# Designing a minibinder against a Sulfuricella PqqD family protein

The target is an HPr-rel-A system PqqD family protein from Sulfuricella, possibly a single domain of it: MRLNQKWQVAAENELLYHSWGDEFVVYNGATGDTHLLGLAAAQVLLKLQQAPADTVSLAEWIAPLQQIEPDDEFVFFIEQILTDFDSLGIIEHTQL

The starting design is a 64-residue minibinder: SNIRTLKGPGFKTFSPEEPEYWIERLKKLVEEYRREGKEKEAELMKKQYENVKRDWEEYKRLYQ

Predicted complex (target, then binder):
């Protein structure tokens, strides 16, 4: 089922991550792009830097940090963040 | 929006996102990296800052 497909940070990215206050910045050395991230997007990326994960697992991990329920609405929110990261070349599906 | 992106060099089309906003943020980021003693990272962000500032000044000069 495609909803259980795992995401990972795309191979050979050189991500430089920095945070201050409520703002999070990542520079991608492979593309030269700079991204300003909100809290949820930053938590998604940091988790994926640790290990591949699917959409539902990310939602379940992040929801408690933000003191909300990992309901379908939140899963959709996380999916949109993943879609944006994918379109930017930051993440990709794993081979398995 | 949870992600805002400044595209790197090699893109010919100037981004519609607020260049003055990016200039201010990049300048602040250079200062933060230097405060932390991260000179390599600061220099990378300084180059981004200079590129955006240059491109915005050129755009304003050509299209005013």
């Amino acid at each position: 089922m495609r909803l259980n497909q795992k995401w990972q940070v795309a191979a050979e990215n050189e991500l430089l991550y920095h945070s201050w206050g409520d703002e999070f910045v990542v520079y991608n050395g492979a593309t030269g792009d700079t991204h300003l991230l909100g809290l949820a997007a930053a938590q998604v990326l940091l988790k994926l830097q640790q290990a591949p994960a699917d959409t539902v697992s990310l939602a379940e991990w992040i929801a408690p940090l933000q003191q909300i329920e990992p309901d379908d609405e939140f899963v959709f929110f996380i999916e949109q963040i993943l879609t944006d990261f994918d379109s930017l070349g930051i993440i990709e599906h794993t081979q398995l | 929006s949870n992600i805002r992106t400044l595209k790197g060099p090699g893109f010919k089309t100037f981004s519609p996102e607020e260049p003055e906003y990016w200039i201010e943020r990049l300048k602040k980021l250079v200062e933060e990296y230097r405060r932390e003693g991260k000179e390599k990272e600061a220099e990378l962000m300084k180059k981004q800052y200079e590129n955006v500032k240059r491109d915005w000044e050129e755009y304003k000069r050509l299209y005013q």

The site spans the target's strands, from L16 to L37, and neighboring helices bearing A41, I81, F85 and L88. A short strand near the binder's N terminus pairs with the target's backbone around L36, while binder helices 2 and 3 lie across target H18, W20 and Y27.

All structures here are computed, so every effect on binding is a prediction and not a measurement. Each trial makes substitutions in the baseline, the best design so far.

## Trial 1

What happens with I3L and R4H in the binder's strand, plus F11L in helix 1? The result is a predicted loss. I3 sits against target L37, A41 and F85, and R4 pairs its backbone with target L36, while F11 has no steady contact. The variant cannot be placed reliably, so no one substitution can be blamed.

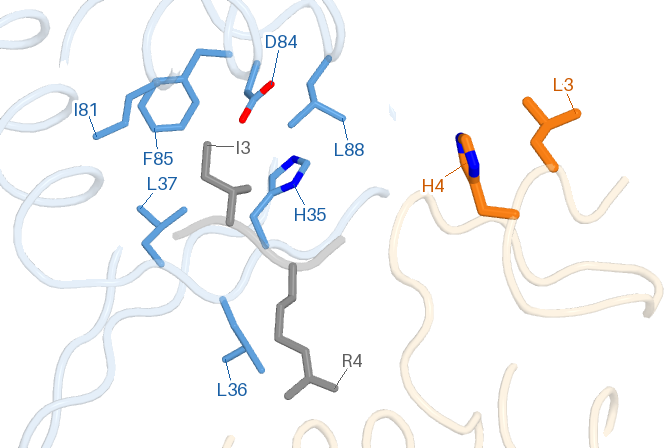
I3L and R4H, laid onto the earlier pose near target L36, L37 and F85, with old side chains gray, new ones orange and target residues blue. Here and below, any dashes link polar atoms that lie close in one sampled model; only those that persist from model to model count as bonds in the text.

## Trial 2

How does the binder fare with N2Q in its opening loop, T13E in helix 1 and R25V in helix 2? The combination is computed to be highly favorable, and it becomes the baseline.

Q2 keeps the backbone pairing with target G38 and the packing on I81. It also reaches F77 and hydrogen-bonds to the backbone of A40 as well as A41. Binder V25 gives up the salt bridge to target E23 but still touches L36, and E13 makes no steady contact. Glutamine's extra reach is a plausible explanation, though its effect is not isolated.

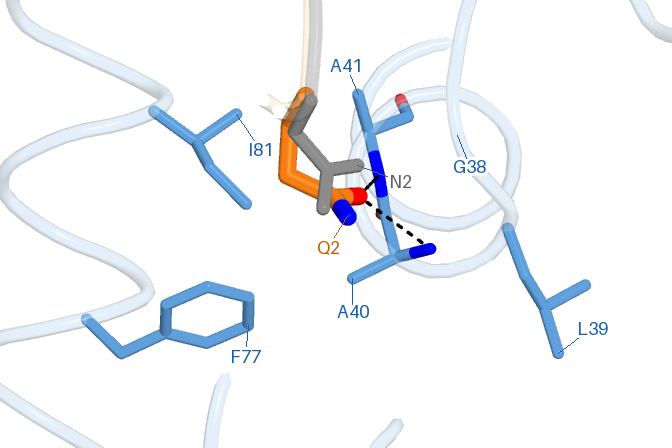
N2Q beside target G38, A40, A41, F77 and I81.

## Trial 3

What comes of L6A, in the loop after the binder's strand? It brings a large predicted loss. L6 forms a backbone hydrogen bond with target T34, which alanine could also make, yet the variant has no dependable docked position. That contact does not explain the result; leucine's side chain may help hold the loop in shape.

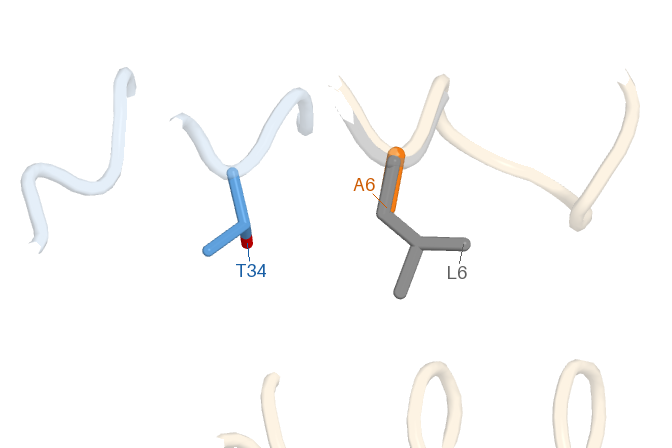
L6A next to target T34.

## Trial 4

And K38F, in the loop between binder helices 2 and 3? This design is inferior by the score. K38 rests against target L16, whereas phenylalanine finds no lasting contact. The rigid ring may be unable to follow lysine's flexible chain, and a new contact between binder E41 and target Y27 does not appear to compensate.

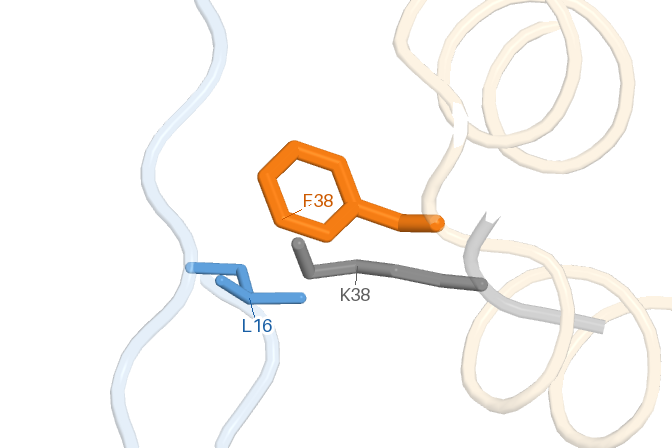
K38F near target L16.

## Trial 5

How does L29T in helix 2 turn out? It is computed to be unfavorable. Leucine nestles against target H18, W20 and V25, which threonine only grazes. A shorter, more polar side chain probably leaves this largely nonpolar patch poorly covered, and threonine is also less suited to a helix.

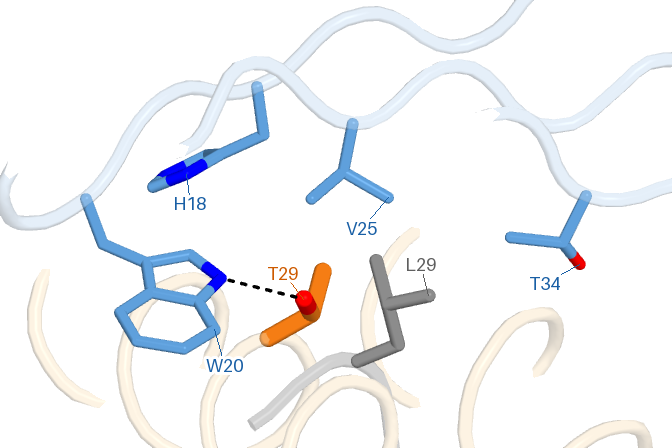
L29T facing target H18, W20 and V25.

## Trial 6

What about Y21I and E32D, both in helix 2? The prediction is essentially unchanged, and the baseline stays. Binder D32 hydrogen-bonds to target H18 and W20, which E32 only brushes. Meanwhile, I21 loses most of tyrosine's packing on target E23 and L36. The effects may cancel, or both may be small.

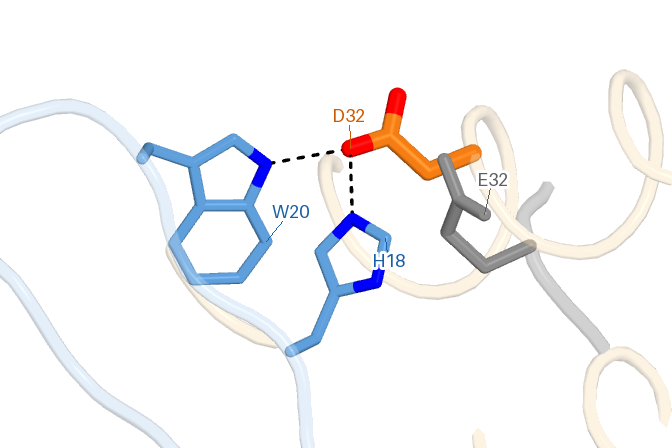
E32D beside target H18 and W20.

## Trial 7

What follows from Q2E and K7S, in the loops flanking the binder's strand? The pair is far inferior by the score. E2 keeps the same target partners as glutamine, but S7 loses lysine's salt bridge and packing with target D33. That makes K7S the likelier cause, although the new charge at position 2 could contribute.

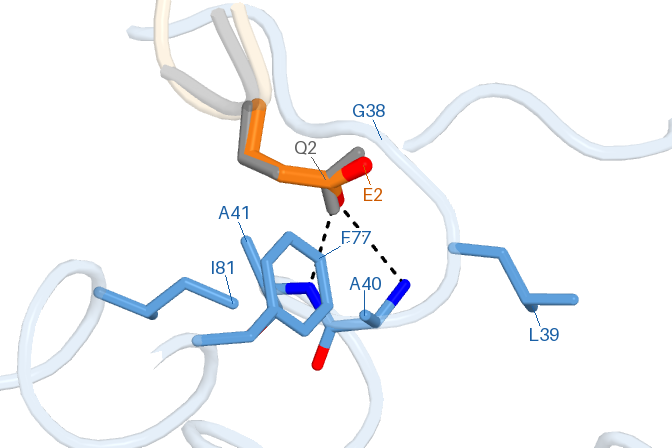
Q2E among target G38, A40, A41, F77 and I81.

## Trial 8

Where do Q2V and L6Y in those same loops, with E36R in helix 2, leave the binder? They produce a large predicted loss, and no credible complex emerges. Valine lacks the amide of Q2, which meets the target around A40 and A41, and tyrosine adds bulk where L6 pairs with target T34. Binder E36 only skims target H18. The loop substitutions are the natural suspects, but the effects cannot be separated.

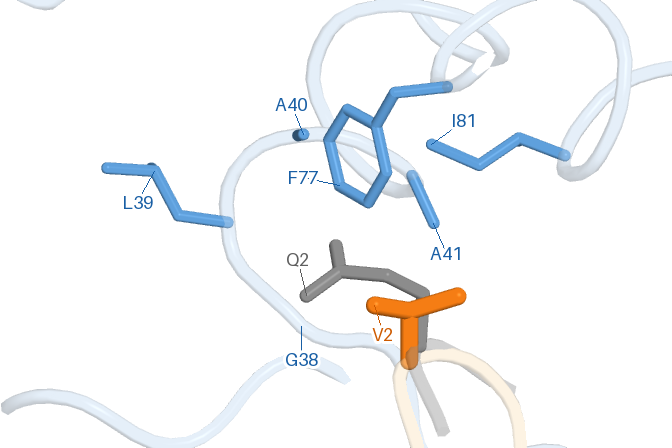
Q2V near target G38, A40, A41 and I81.

## Trial 9

What does G8S do in the loop after the binder's strand? The substitution is computed to be unfavorable. Serine keeps the backbone hydrogen bond to target D33 and adds contact with G32, while binder Y33 loses a hydrogen bond to target H18. The local contacts offer no clear reason, but the loop may need a backbone shape that glycine adopts more easily.

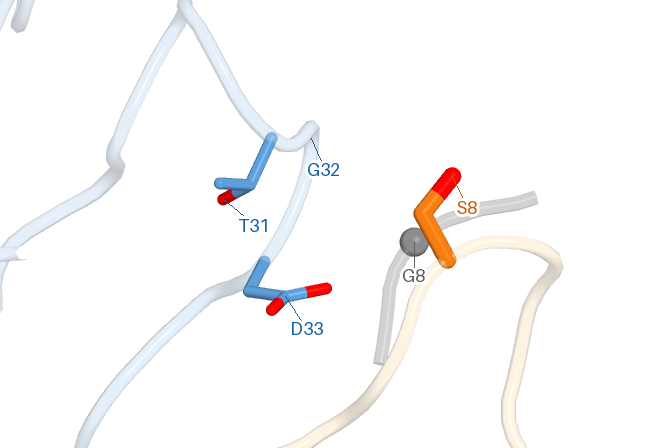
G8S alongside target T31, G32 and D33.

## Trial 10

How does the design respond to Y21R in helix 2? This is a predicted gain, and R21 joins the baseline. Tyrosine's packing on target E23 and L36 gives way to a salt bridge with E23, whose negative charge suits arginine.

The binder also shifts. Its I3 now touches target H35 and its L6 packs on T34 and L36, while R4, T5 and K7 lose some packing. The benefit may come from the charge pair, the new position or both.

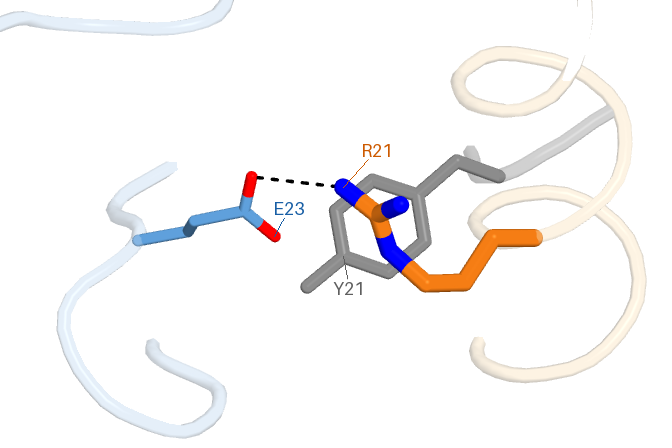
Y21R with target E23, the old binder laid onto the new pose.

## Trial 11

What is the effect of K40L in helix 3? The score holds about level, so K40 remains. Lysine forms a salt bridge with target E14, and leucine makes no steady contact. This bridge apparently adds little, perhaps because water competes well for both charges.

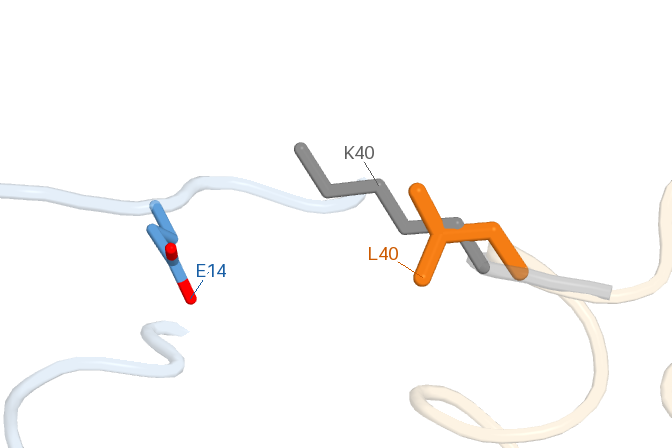
K40L near target E14.

## Trial 12

What happens when L6F, after the binder's strand, accompanies K47R in helix 3? Together they are computed to be strongly unfavorable, and the binder's placement becomes uncertain. L6 fits against target T34 and L36, whereas K47 hardly reaches target Y27. A ring may fit poorly in leucine's place, though this trial alone cannot establish that.

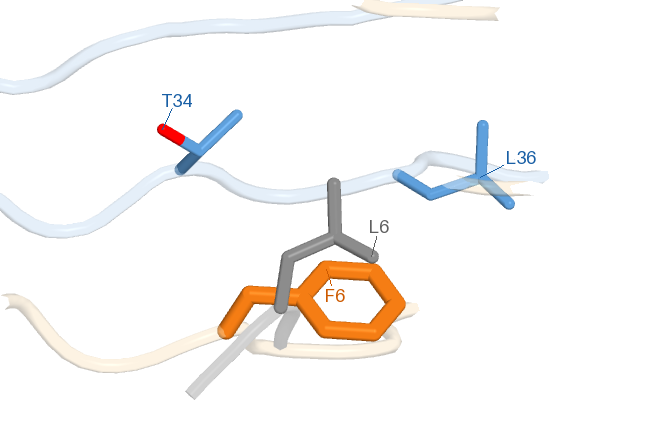
L6F beside target T34 and L36.

## Trial 13

How do L29R in helix 2 and K47W and Q48Y in helix 3 fare together? The variant is far inferior by the score and yields no trustworthy arrangement. In the baseline, L29 lies on target H18, and Q48 hydrogen-bonds to H18 and T34 while packing on Y27. Added charge and bulky rings may overcrowd this surface, with individual contributions unknown.

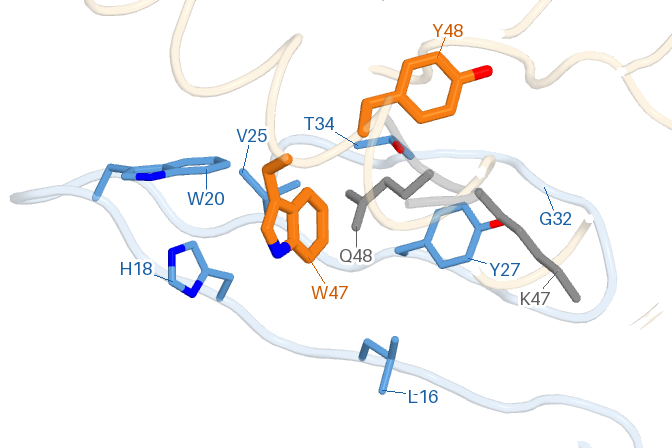
Q48Y and K47W near target H18, Y27 and T34.

## Trial 14

What do R4H and T5H do to the binder's strand? A large predicted loss follows, with no reliable docking. R4 pairs with the backbone of target L36, and T5 packs against and hydrogen-bonds to target H35. Threonine favors strands, so replacing it may weaken both the local shape and the fit. However, R4H also appears in the loss in trial 1, leaving either substitution suspect.

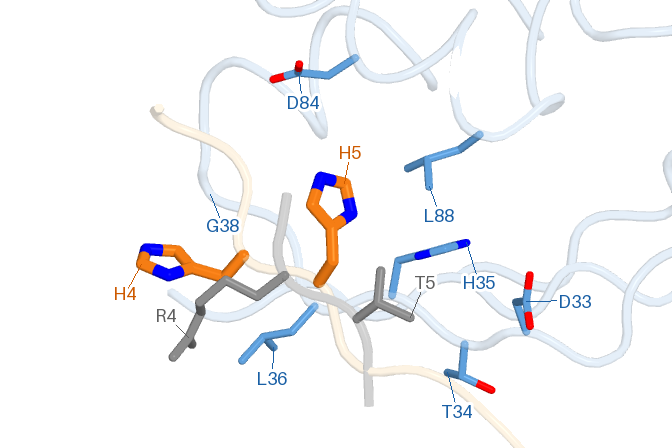
T5H and R4H along target D33, T34, H35 and L36.

## Trial 15

What about I3V in the strand with L6I just beyond it? These are computed to be unfavorable, and the binder shifts on the target. The shorter V3 keeps target L37, D84 and F85 but loses H35. I6 retains its backbone bond to target T34 but no longer packs on T34 or L36. Exact side-chain shape seems to matter at one or both positions.

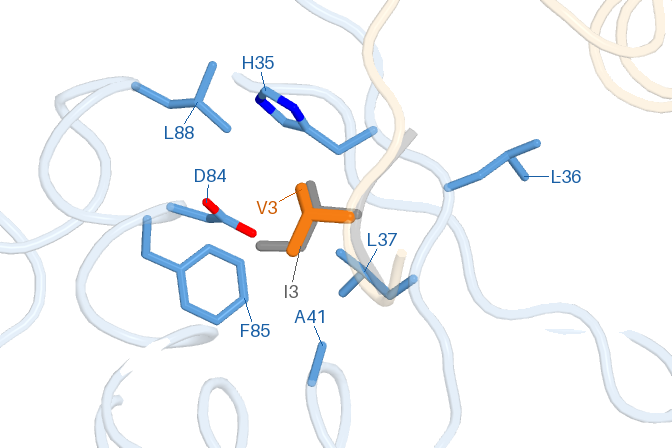
I3V facing target H35, L37, D84 and F85.

## Trial 16

How does the binder do with V25K in helix 2 and Q48A in helix 3? This design is superior by the score, and both substitutions enter the baseline. K25 keeps the contact with target W20 and adds a salt bridge to E23. A48 still touches target Y27 but gives up glutamine's hydrogen bonds to H18 and T34.

The added charge pair may help, as may sparing a polar side chain from burial. Neither is isolated, and trial 2 shows a predicted gain while removing a salt bridge from position 25.

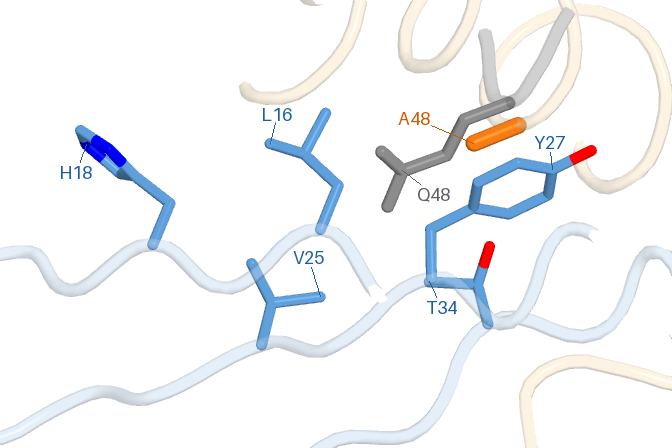
Q48A near target H18, Y27 and T34.

## Trial 17

What results from pairing Q2E in the opening loop with K47R in helix 3? The computed outcome is about the same, and neither is kept. E2 preserves glutamine's contacts, and R47, like lysine, just grazes target Y27. Their apparent tolerance points toward K7S in trial 7 and L6F in trial 12 as the causes of those losses, although the baselines differ.

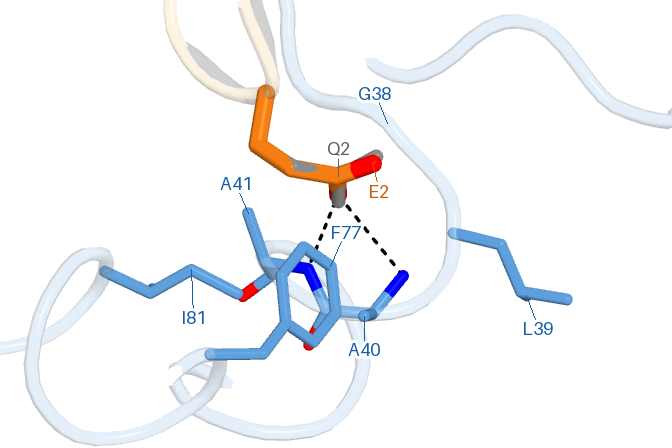
Q2E next to target G38, A40, A41, F77 and I81.

## Trial 18

And K40M in helix 3? There is no appreciable predicted change, so the baseline stands. Methionine drops the salt bridge to target E14 without finding another partner, and binder L44 loses contact with target L16. As with K40L, the bridge looks dispensable.

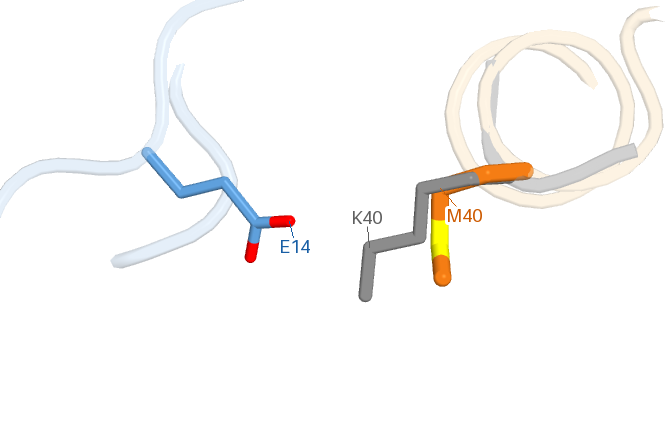
K40M near target E14.

## The resulting design

The best design comes from trial 16: SQIRTLKGPGFKEFSPEEPERWIEKLKKLVEEYRREGKEKEAELMKKAYENVKRDWEEYKRLYQ

It differs from the start by N2Q, T13E, Y21R, R25K and Q48A. It is far superior to the start by the score, and its interface is predicted with confidence.

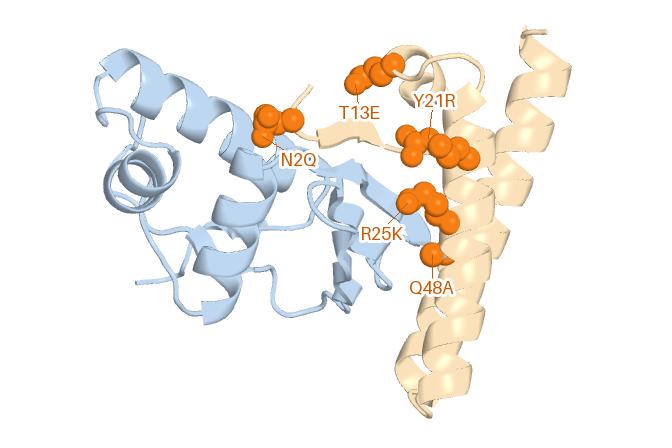
The whole final complex, with the target pale blue, the binder pale orange and side chains that differ from the start as orange spheres.

## What this target wants from a binder

The predictions favor a closely fitted N-terminal segment paired with the target's backbone at G38, L36 and T34. Binder position 2 suits glutamine, or apparently glutamate, reaching target A40, A41 and F77. Isoleucine at 3 covers target L37 and F85, and threonine at 5 meets target H35. Leucine is preferred at 6, where every variant carrying a replacement is a predicted loss. Lysine at 7 pairs with target D33, and glycine is favored at 8.

On the binder's helices, the predictions favor arginine at 21 facing target E23, and leucine at 29 over target H18 and W20. Lysine at 25, also facing E23, and alanine at 48, against target Y27, are supported as a pair. Lysine is preferred to phenylalanine at 38, while position 40 is tolerant.

The predictions argue against shrinking binder positions 6 or 29 and, less certainly, against removing the charge at 7 or placing rings at 4 through 6 or around 48. They also caution against judging a contact by its type alone, since the salt bridge to target E23 accompanies a computed gain while the one to E14 makes little difference.